# Reading a helix: a nanobody against a bacterial ABM domain protein

The target is an ABM domain-containing protein from bacteria, and the chain used here may be one domain of a longer protein. ABM is short for antibiotic biosynthesis monooxygenase, the enzyme family that gave the domain its name.

Target sequence: MGWIEAVHLRAYSRLERDEAVSAFHQLTAPDHEKDLGGIELFRDIALDNDLCVCIHWRGEAPRRGKSNLGLQLAAAFSEFGQINYSVWTREGRVASKARSTHGKGAI

The binder is a nanobody, a single antibody domain that reaches its target mainly through three loops, CDR1, CDR2 and CDR3.

Starting design: QVQLVESGGGSVQPGESLRLSCQASGRISFPYDMAWYRQAPGKQRELVARISLFGRTEYGDSAWGRFTISRDNTRNTVYLQMTSLNVEDTAVYYCNGAVAIPAGPGATEEYWGRGTQVTVSS

Residues in both chains are numbered sequentially along the sequences shown, not by an antibody scheme.

The site is built around a target helix. Its L69, L71, L73, A75, A76, F77 and F80 offer greasy surface, while N68, Q72 and E79 add polar or charged spots. E19 and A23 come from another helical stretch, and loops holding L27 to E33, R64 and K66 frame the edges.

In the starting design, CDR1 lies along N68, L69, Q72 and A75. CDR2 covers the A76, F77 and F80 end, where the binder's R56 pairs with the target's E79. CDR3 sits over L71. All structures and binding effects described here are computed estimates, and only experiments could confirm them.

Each candidate below is compared with the working design, the best one so far.

## The outer stretch of CDR1

The first candidate is F30M, in CDR1. Computed binding stays about level, so the starting design remains the working design. The binder's F30 lies against the target's L69 and Q72, whereas M30 rests on the target's P30. Both side chains are large and hydrophobic, which may be why one contact can stand in for the other.

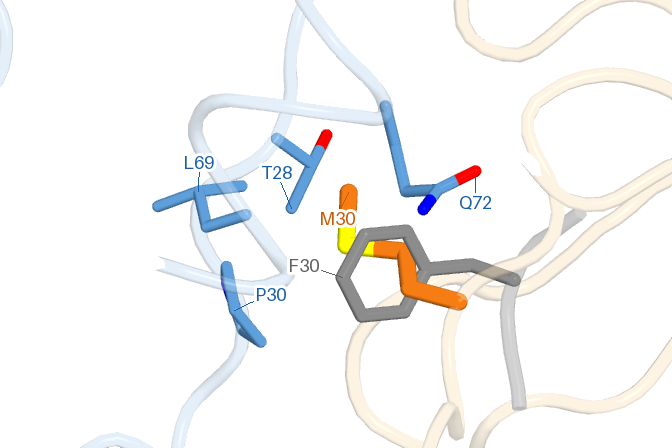
The F30M change, with the old side chain in gray, the new one in orange and the target's T28, P30, L69 and Q72 in blue. In every panel, a dashed line is a polar contact in that particular model; the text counts only contacts that most of the models share.

Next comes I28P, two positions earlier in the same loop. Computed binding goes up, and P28 is carried forward. The contacts do not explain the gain: isoleucine and proline both sit against the target's N68 and Q72. Proline does restrict the backbone, so a steadier loop is one possible reason.

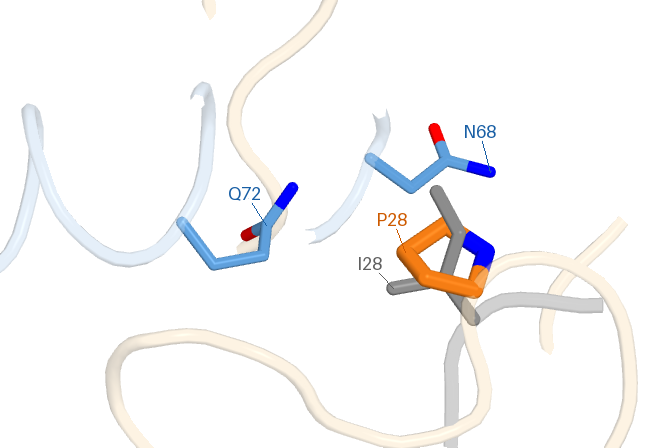
The I28P change beside the target's N68 and Q72.

The next candidate joins CDR1 to CDR3 with F30H + P102Q. It is computed to be unfavorable, and the working design stands. The binder's F30 had been covering the target's P30, N68, L69 and Q72, but H30 keeps only P30. In CDR3, P102 rests on L71, while Q102 just grazes it. Lost hydrophobic contact is a likely reason, though the pair cannot show which change costs more.

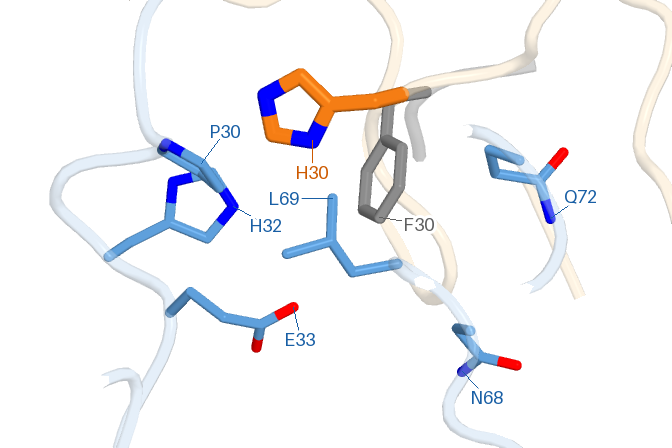
The F30H change near the target's P30, H32, E33, N68, L69 and Q72.

## The tip of CDR2

At the tip of CDR2, F54L is tried together with I101T in CDR3. Computed binding goes up, and both changes join the working design. F54 spreads over the target's A23, L27, L73, A76, F77 and F80; L54 holds on to A23, A76 and F77. Residue 101 only brushes L71, before and after. Less contact does not account for a gain. Perhaps the smaller leucine fits with less crowding, but the two changes arrive together and their effects cannot be separated.

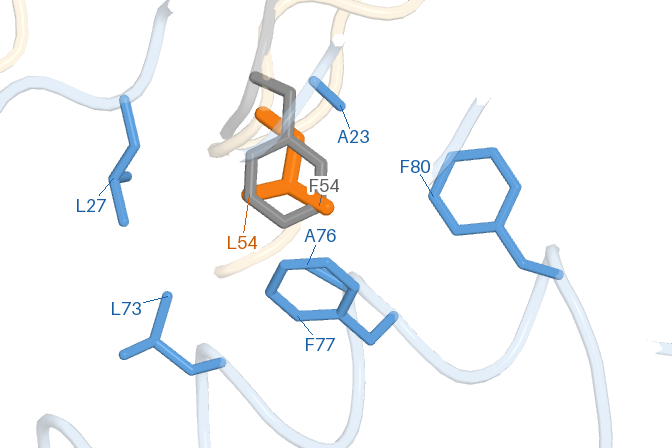
The F54L change among the target's A23, L27, L73, A76, F77 and F80.

The candidate F30G + L54F returns to the same tip and to CDR1. Computed binding goes down sharply, so neither change is kept. F54 regains L27 and F80 alongside A23, A76 and F77. Meanwhile F30, which had lain across the target's P30, E33, N68, L69 and Q72, gives way to a glycine that only skims Q72. P28 also loses N68 and Q72, despite a new hydrogen bond from R27 to N68 and new contact between L53 and A76. Glycine has no side chain to cover the CDR1 patch, which plausibly contributes, but the pair does not isolate it.

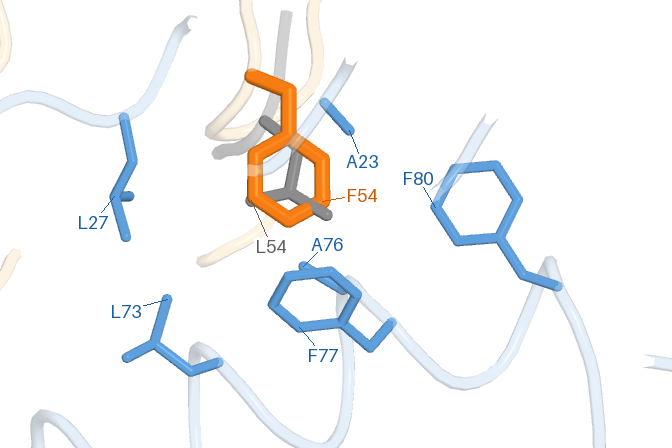
The L54F change among the target's A23, L27, L73, A76, F77 and F80.

## Where CDR1 meets CDR3

R27L + F30H changes two CDR1 residues. The candidate is computed to be unfavorable, and the working design is unchanged. R27 had only a light touch on the target's N68, and L27 makes no lasting contact. The larger visible shift is at position 30, where phenylalanine's broad cover shrinks to a histidine grazing Q72. P28 loses Q72 as well. Histidine is smaller and more polar than phenylalanine, a plausible handicap on this patch.

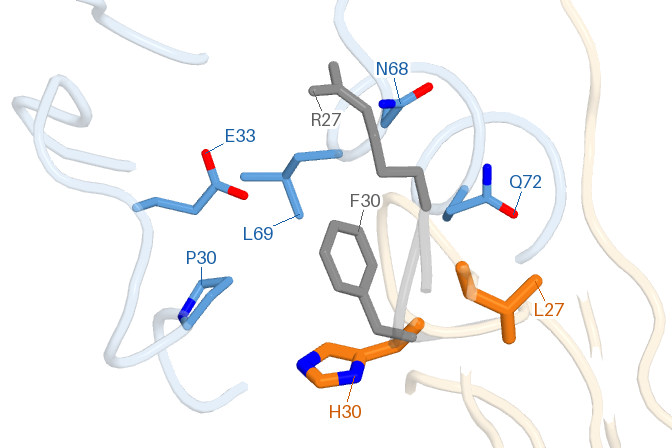
The R27L and F30H changes near the target's P30, E33, N68, L69 and Q72.

Y32T + A100I alters neighboring parts of CDR1 and CDR3. Computed binding goes down by a large margin, and neither change is kept. In the working design, Y32 lies on the target's Q72 and A75, and its backbone hydrogen-bonds to Q72. A100 sits on L71, with its own backbone hydrogen bond to Q72. For this candidate the model settles on no trustworthy placement, so there are no new contacts to compare. Threonine lacks tyrosine's large aromatic ring, which may be part of the problem.

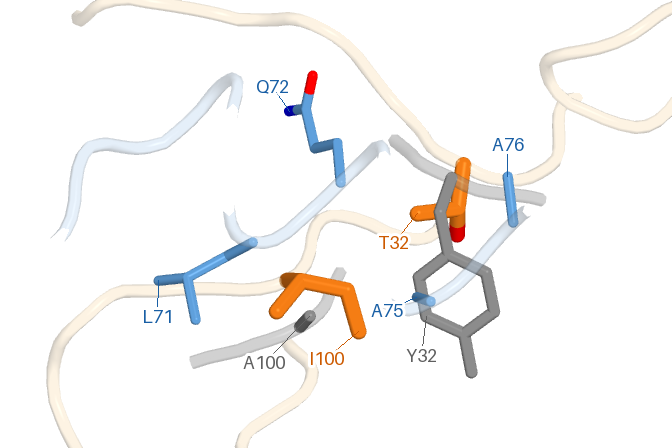
The Y32T and A100I changes near the target's L71, Q72, A75 and A76.

## The body of CDR2

The next candidate is R27W + L53P, one change in CDR1 and one in CDR2. It is computed to be strongly unfavorable, leaving the working design in place. L53 rests on the target's Q72 and L73, while R27 barely meets N68. Here too the predicted pose is too uncertain to read contacts from. Proline is more compact than leucine and may not fill the same space, but the tryptophan could also be involved.

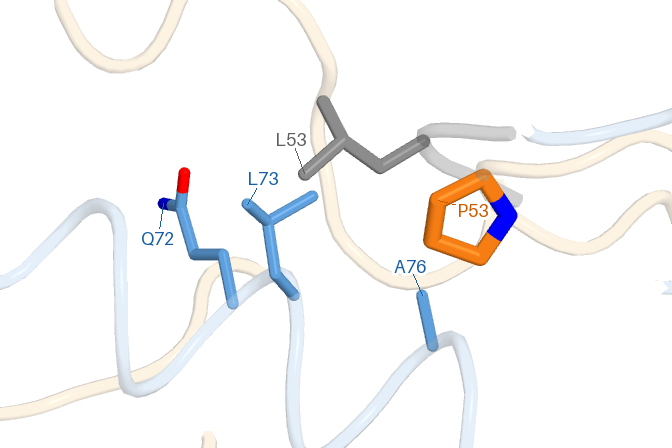
The L53P change near the target's Q72, L73 and A76.

P31S + R56Y tests the end of CDR1 and a charged position in CDR2. Computed binding falls steeply, and the working design keeps both original residues. R56 forms salt bridges with the target's E19 and E79 and also lies against E79 and F80. P31 only skims Q72. The model offers no dependable pose for the changed binder. Tyrosine carries no positive charge to pair with those two acids, a likely reason for at least part of the drop.

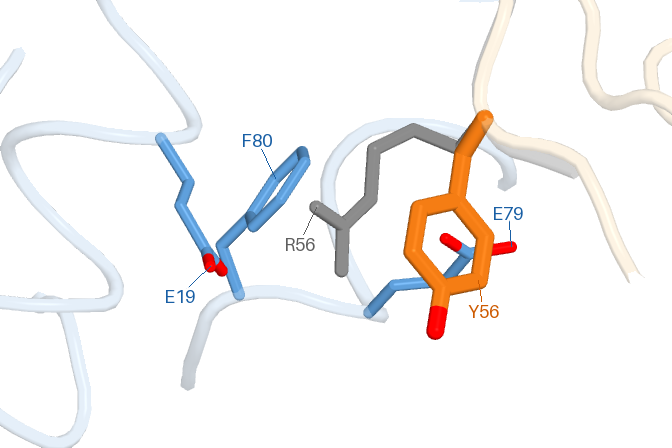
The R56Y change near the target's E19, E79 and F80.

P31S is also present in the next candidate, P31S + L53A. This one is computed to be highly unfavorable, and it is set aside. The residues being replaced are P31, with its faint touch on Q72, and L53, which covers Q72 and L73. Once more, no reliable placement emerges. Alanine's short side chain probably leaves much of leucine's space empty, although the serine's share is unknown.

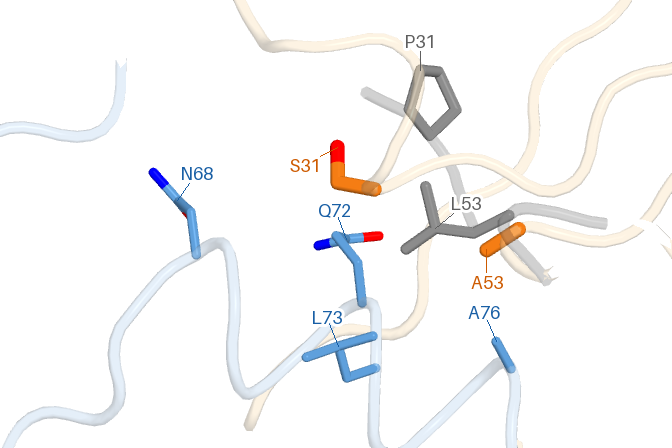
The P31S and L53A changes, laid onto the earlier design's pose, near the target's N68, Q72, L73 and A76.

## The center of the interface

A100I now appears on its own in CDR3. Computed binding goes down, so A100 stays. I100 keeps contact with the target's L71, adds A75, and retains its backbone hydrogen bond to Q72. What disappears is the backbone hydrogen bond from Y32 to Q72. The bulkier isoleucine may disturb its neighbor. The drop is smaller than that of Y32T + A100I, which suggests that Y32T added to the damage there.

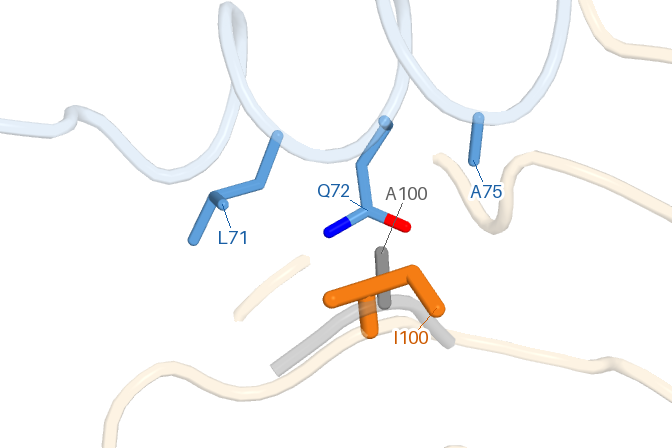
The A100I change near the target's L71, Q72 and A75.

F30I + Y32S changes two aromatic residues of CDR1. The candidate is computed to be far less favorable than the working design, which therefore stands. I30 keeps only the target's P30. S32 retains its contact with Q72 and its backbone hydrogen bond there, but loses A75. P28 lets go of both N68 and Q72. Two broad aromatic side chains are replaced by smaller ones, and the lost surface is a reasonable explanation for the pair.

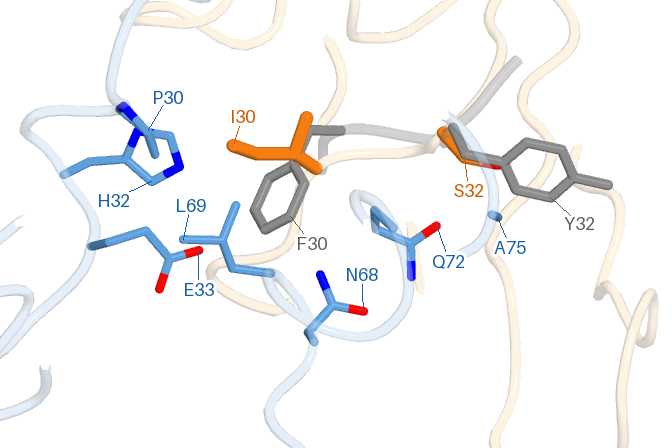
The F30I and Y32S changes near the target's P30, H32, E33, N68, L69, Q72 and A75.

## From the middle of CDR2 back to CDR1

L53N + T101L pairs the middle of CDR2 with CDR3. Computed binding goes down heavily, and neither change is adopted. Where L53 sits firmly on the target's Q72 and L73, N53 has only passing contact with L27, Q72, L73 and A76. Position 101 still just brushes L71. F30 also loses E33, N68 and Q72. Asparagine's polar side chain is probably a poor match for the hydrophobic residues here.

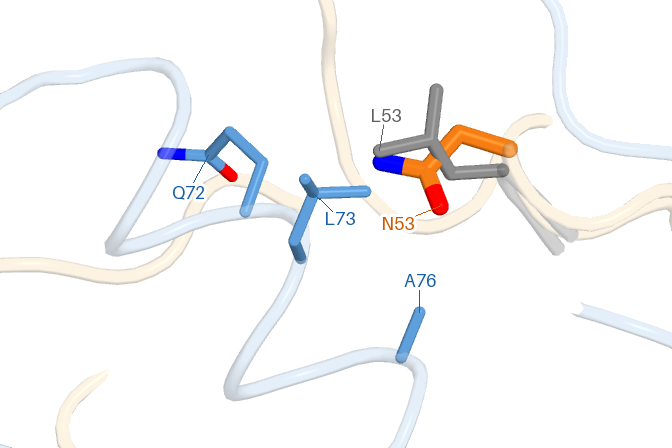
The L53N change near the target's Q72, L73 and A76.

P28L + F30P changes both outer CDR1 positions. It is computed to be unfavorable, so the working design keeps P28 and F30. L28 makes only light contact with the target's H32, E33 and N68, and P30 of the binder skims Q72. The nearby S29 gains hydrogen bonds to E33 and to the backbone of L69, plus contact with N68. These evidently do not make up the difference, perhaps because so much of phenylalanine's hydrophobic cover is gone.

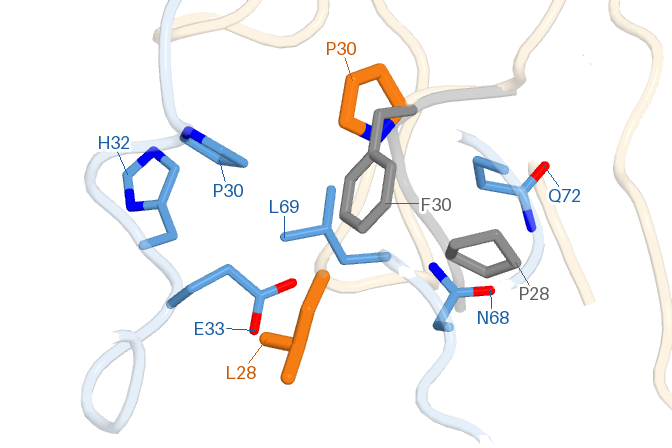
The P28L and F30P changes near the target's P30, H32, E33, N68, L69 and Q72.

## The far end of CDR3

E58K + P102H combines a CDR2 change with one in CDR3. Computed binding goes up, and both changes enter the working design. Residue 58 has no steady contact with the target as either glutamate or lysine, so the contacts say nothing about its role. At 102, proline rests on L71. Histidine keeps that contact, adds R64, and hydrogen-bonds through its side chain to the backbone of K66. A ring that is both aromatic and polar plausibly suits this mixed spot, though K58 may share in the gain.

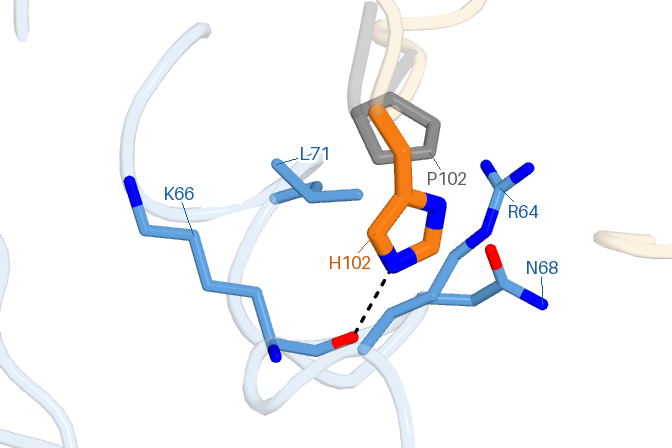
The P102H change near the target's R64, K66, N68 and L71.

## Tyrosine 32, leucine 53 and the new histidine

Y32G is a single change in CDR1. Computed binding goes down sharply, and Y32 remains. G32 barely meets Q72, with the backbone hydrogen bond and the A75 contact both gone. Around it, P28 loses N68 and Q72, and F30 loses E33. Since nothing else is changed, the predicted loss belongs to this position, probably because glycine leaves the tyrosine's space empty.

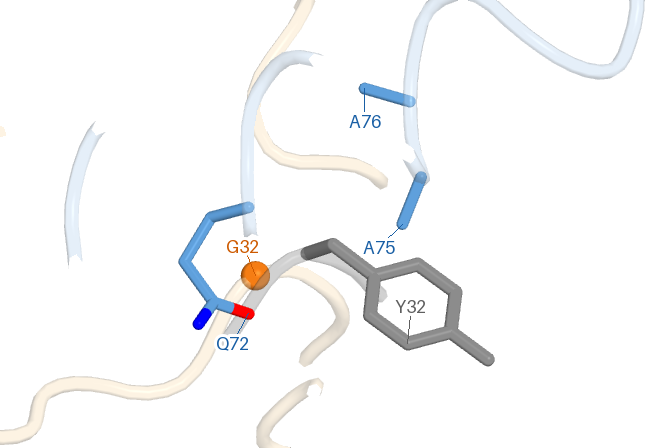
The Y32G change near the target's Q72, A75 and A76.

L53V is also a single change, in CDR2. It is computed to be severely unfavorable, and L53 stays. V53 only grazes the target's L27 and A76, missing the Q72 and L73 contacts that leucine makes. P28 loses Q72, while Y32 loses A75 and its backbone hydrogen bond to Q72; A100 gains contact with Q72. Valine is hydrophobic too, so its shorter reach is the likelier issue.

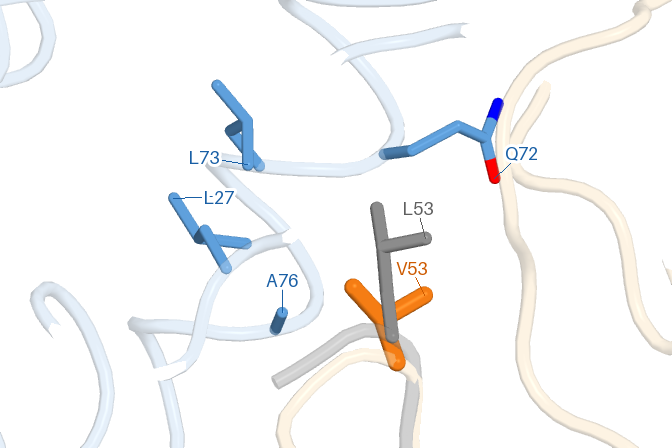
The L53V change near the target's L27, Q72, L73 and A76.

Y32Q + H102W alters CDR1 and CDR3 together. Computed binding goes down, and the working design is retained. Q32 keeps the contacts with Q72 and A75 and the backbone hydrogen bond to Q72. W102 lies on R64, K66 and L71 but no longer hydrogen-bonds to the backbone of K66. That lost bond may matter, as may the loss of tyrosine's ring; the pair leaves both possibilities open.

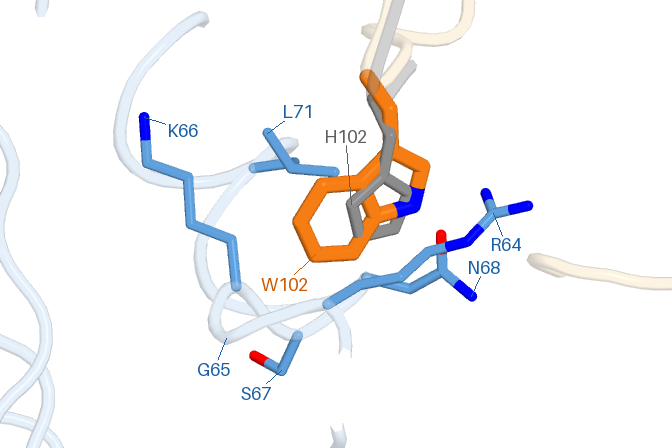
The H102W change near the target's R64, G65, K66, S67, N68 and L71.

## The final design

The best design overall carries I28P, F54L, I101T, E58K and P102H, and its computed binding is far more favorable than that of the starting design.

Final design: QVQLVESGGGSVQPGESLRLSCQASGRPSFPYDMAWYRQAPGKQRELVARISLLGRTKYGDSAWGRFTISRDNTRNTVYLQMTSLNVEDTAVYYCNGAVATHAGPGATEEYWGRGTQVTVSS

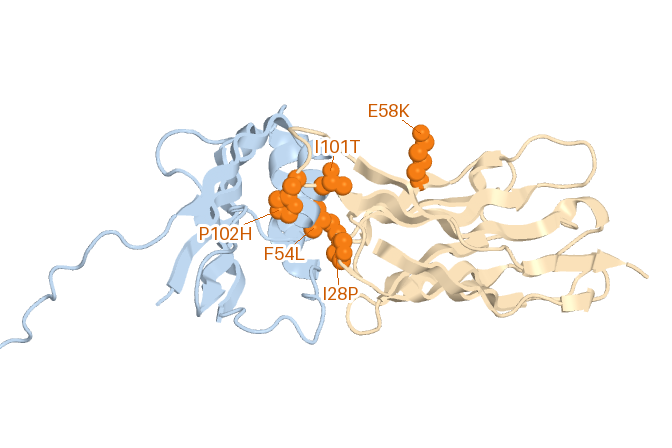
The whole final complex, with the target in pale blue, the binder in pale orange and the side chains that differ from the start as orange spheres.

Its interface is confidently predicted. Two framework residues also contribute: N73 hydrogen-bonds through its side chain to the backbone of the target's T28, and T74 rests on D31.

## What this target wants from a binder

The predictions favor a hydrophobic binder face along the target helix, with polar or charged groups at its edges.

The clearest needs are at 53 and 32. Position 53 favors leucine: valine alone brings a large predicted loss, and proline, alanine and asparagine also fall, each with a partner change. Position 32 favors tyrosine over Q72 and A75. Glycine alone is heavily penalized, while threonine, serine and glutamine lose ground in pairs.

Position 30 favors a broad hydrophobic side chain. Methionine alone roughly matches phenylalanine in the starting design, but histidine, glycine, isoleucine and proline all appear in losing pairs. Position 28 favors proline over isoleucine, for reasons the contacts leave unclear. Position 100 favors a small residue, since isoleucine alone is predicted to be worse.

Other lessons are less certain because changes came together. Leucine at 54 and histidine at 102 both belong to favorable pairs, and histidine's contacts make sense beside L71 and K66. Arginine at 56 suits the acidic E19 and E79, though its replacement was tried only alongside P31S.

What to avoid, on these predictions, is trimming the side chains at 32 and 53, adding bulk at 100, or giving up the broad cover at 30 for a few new polar contacts.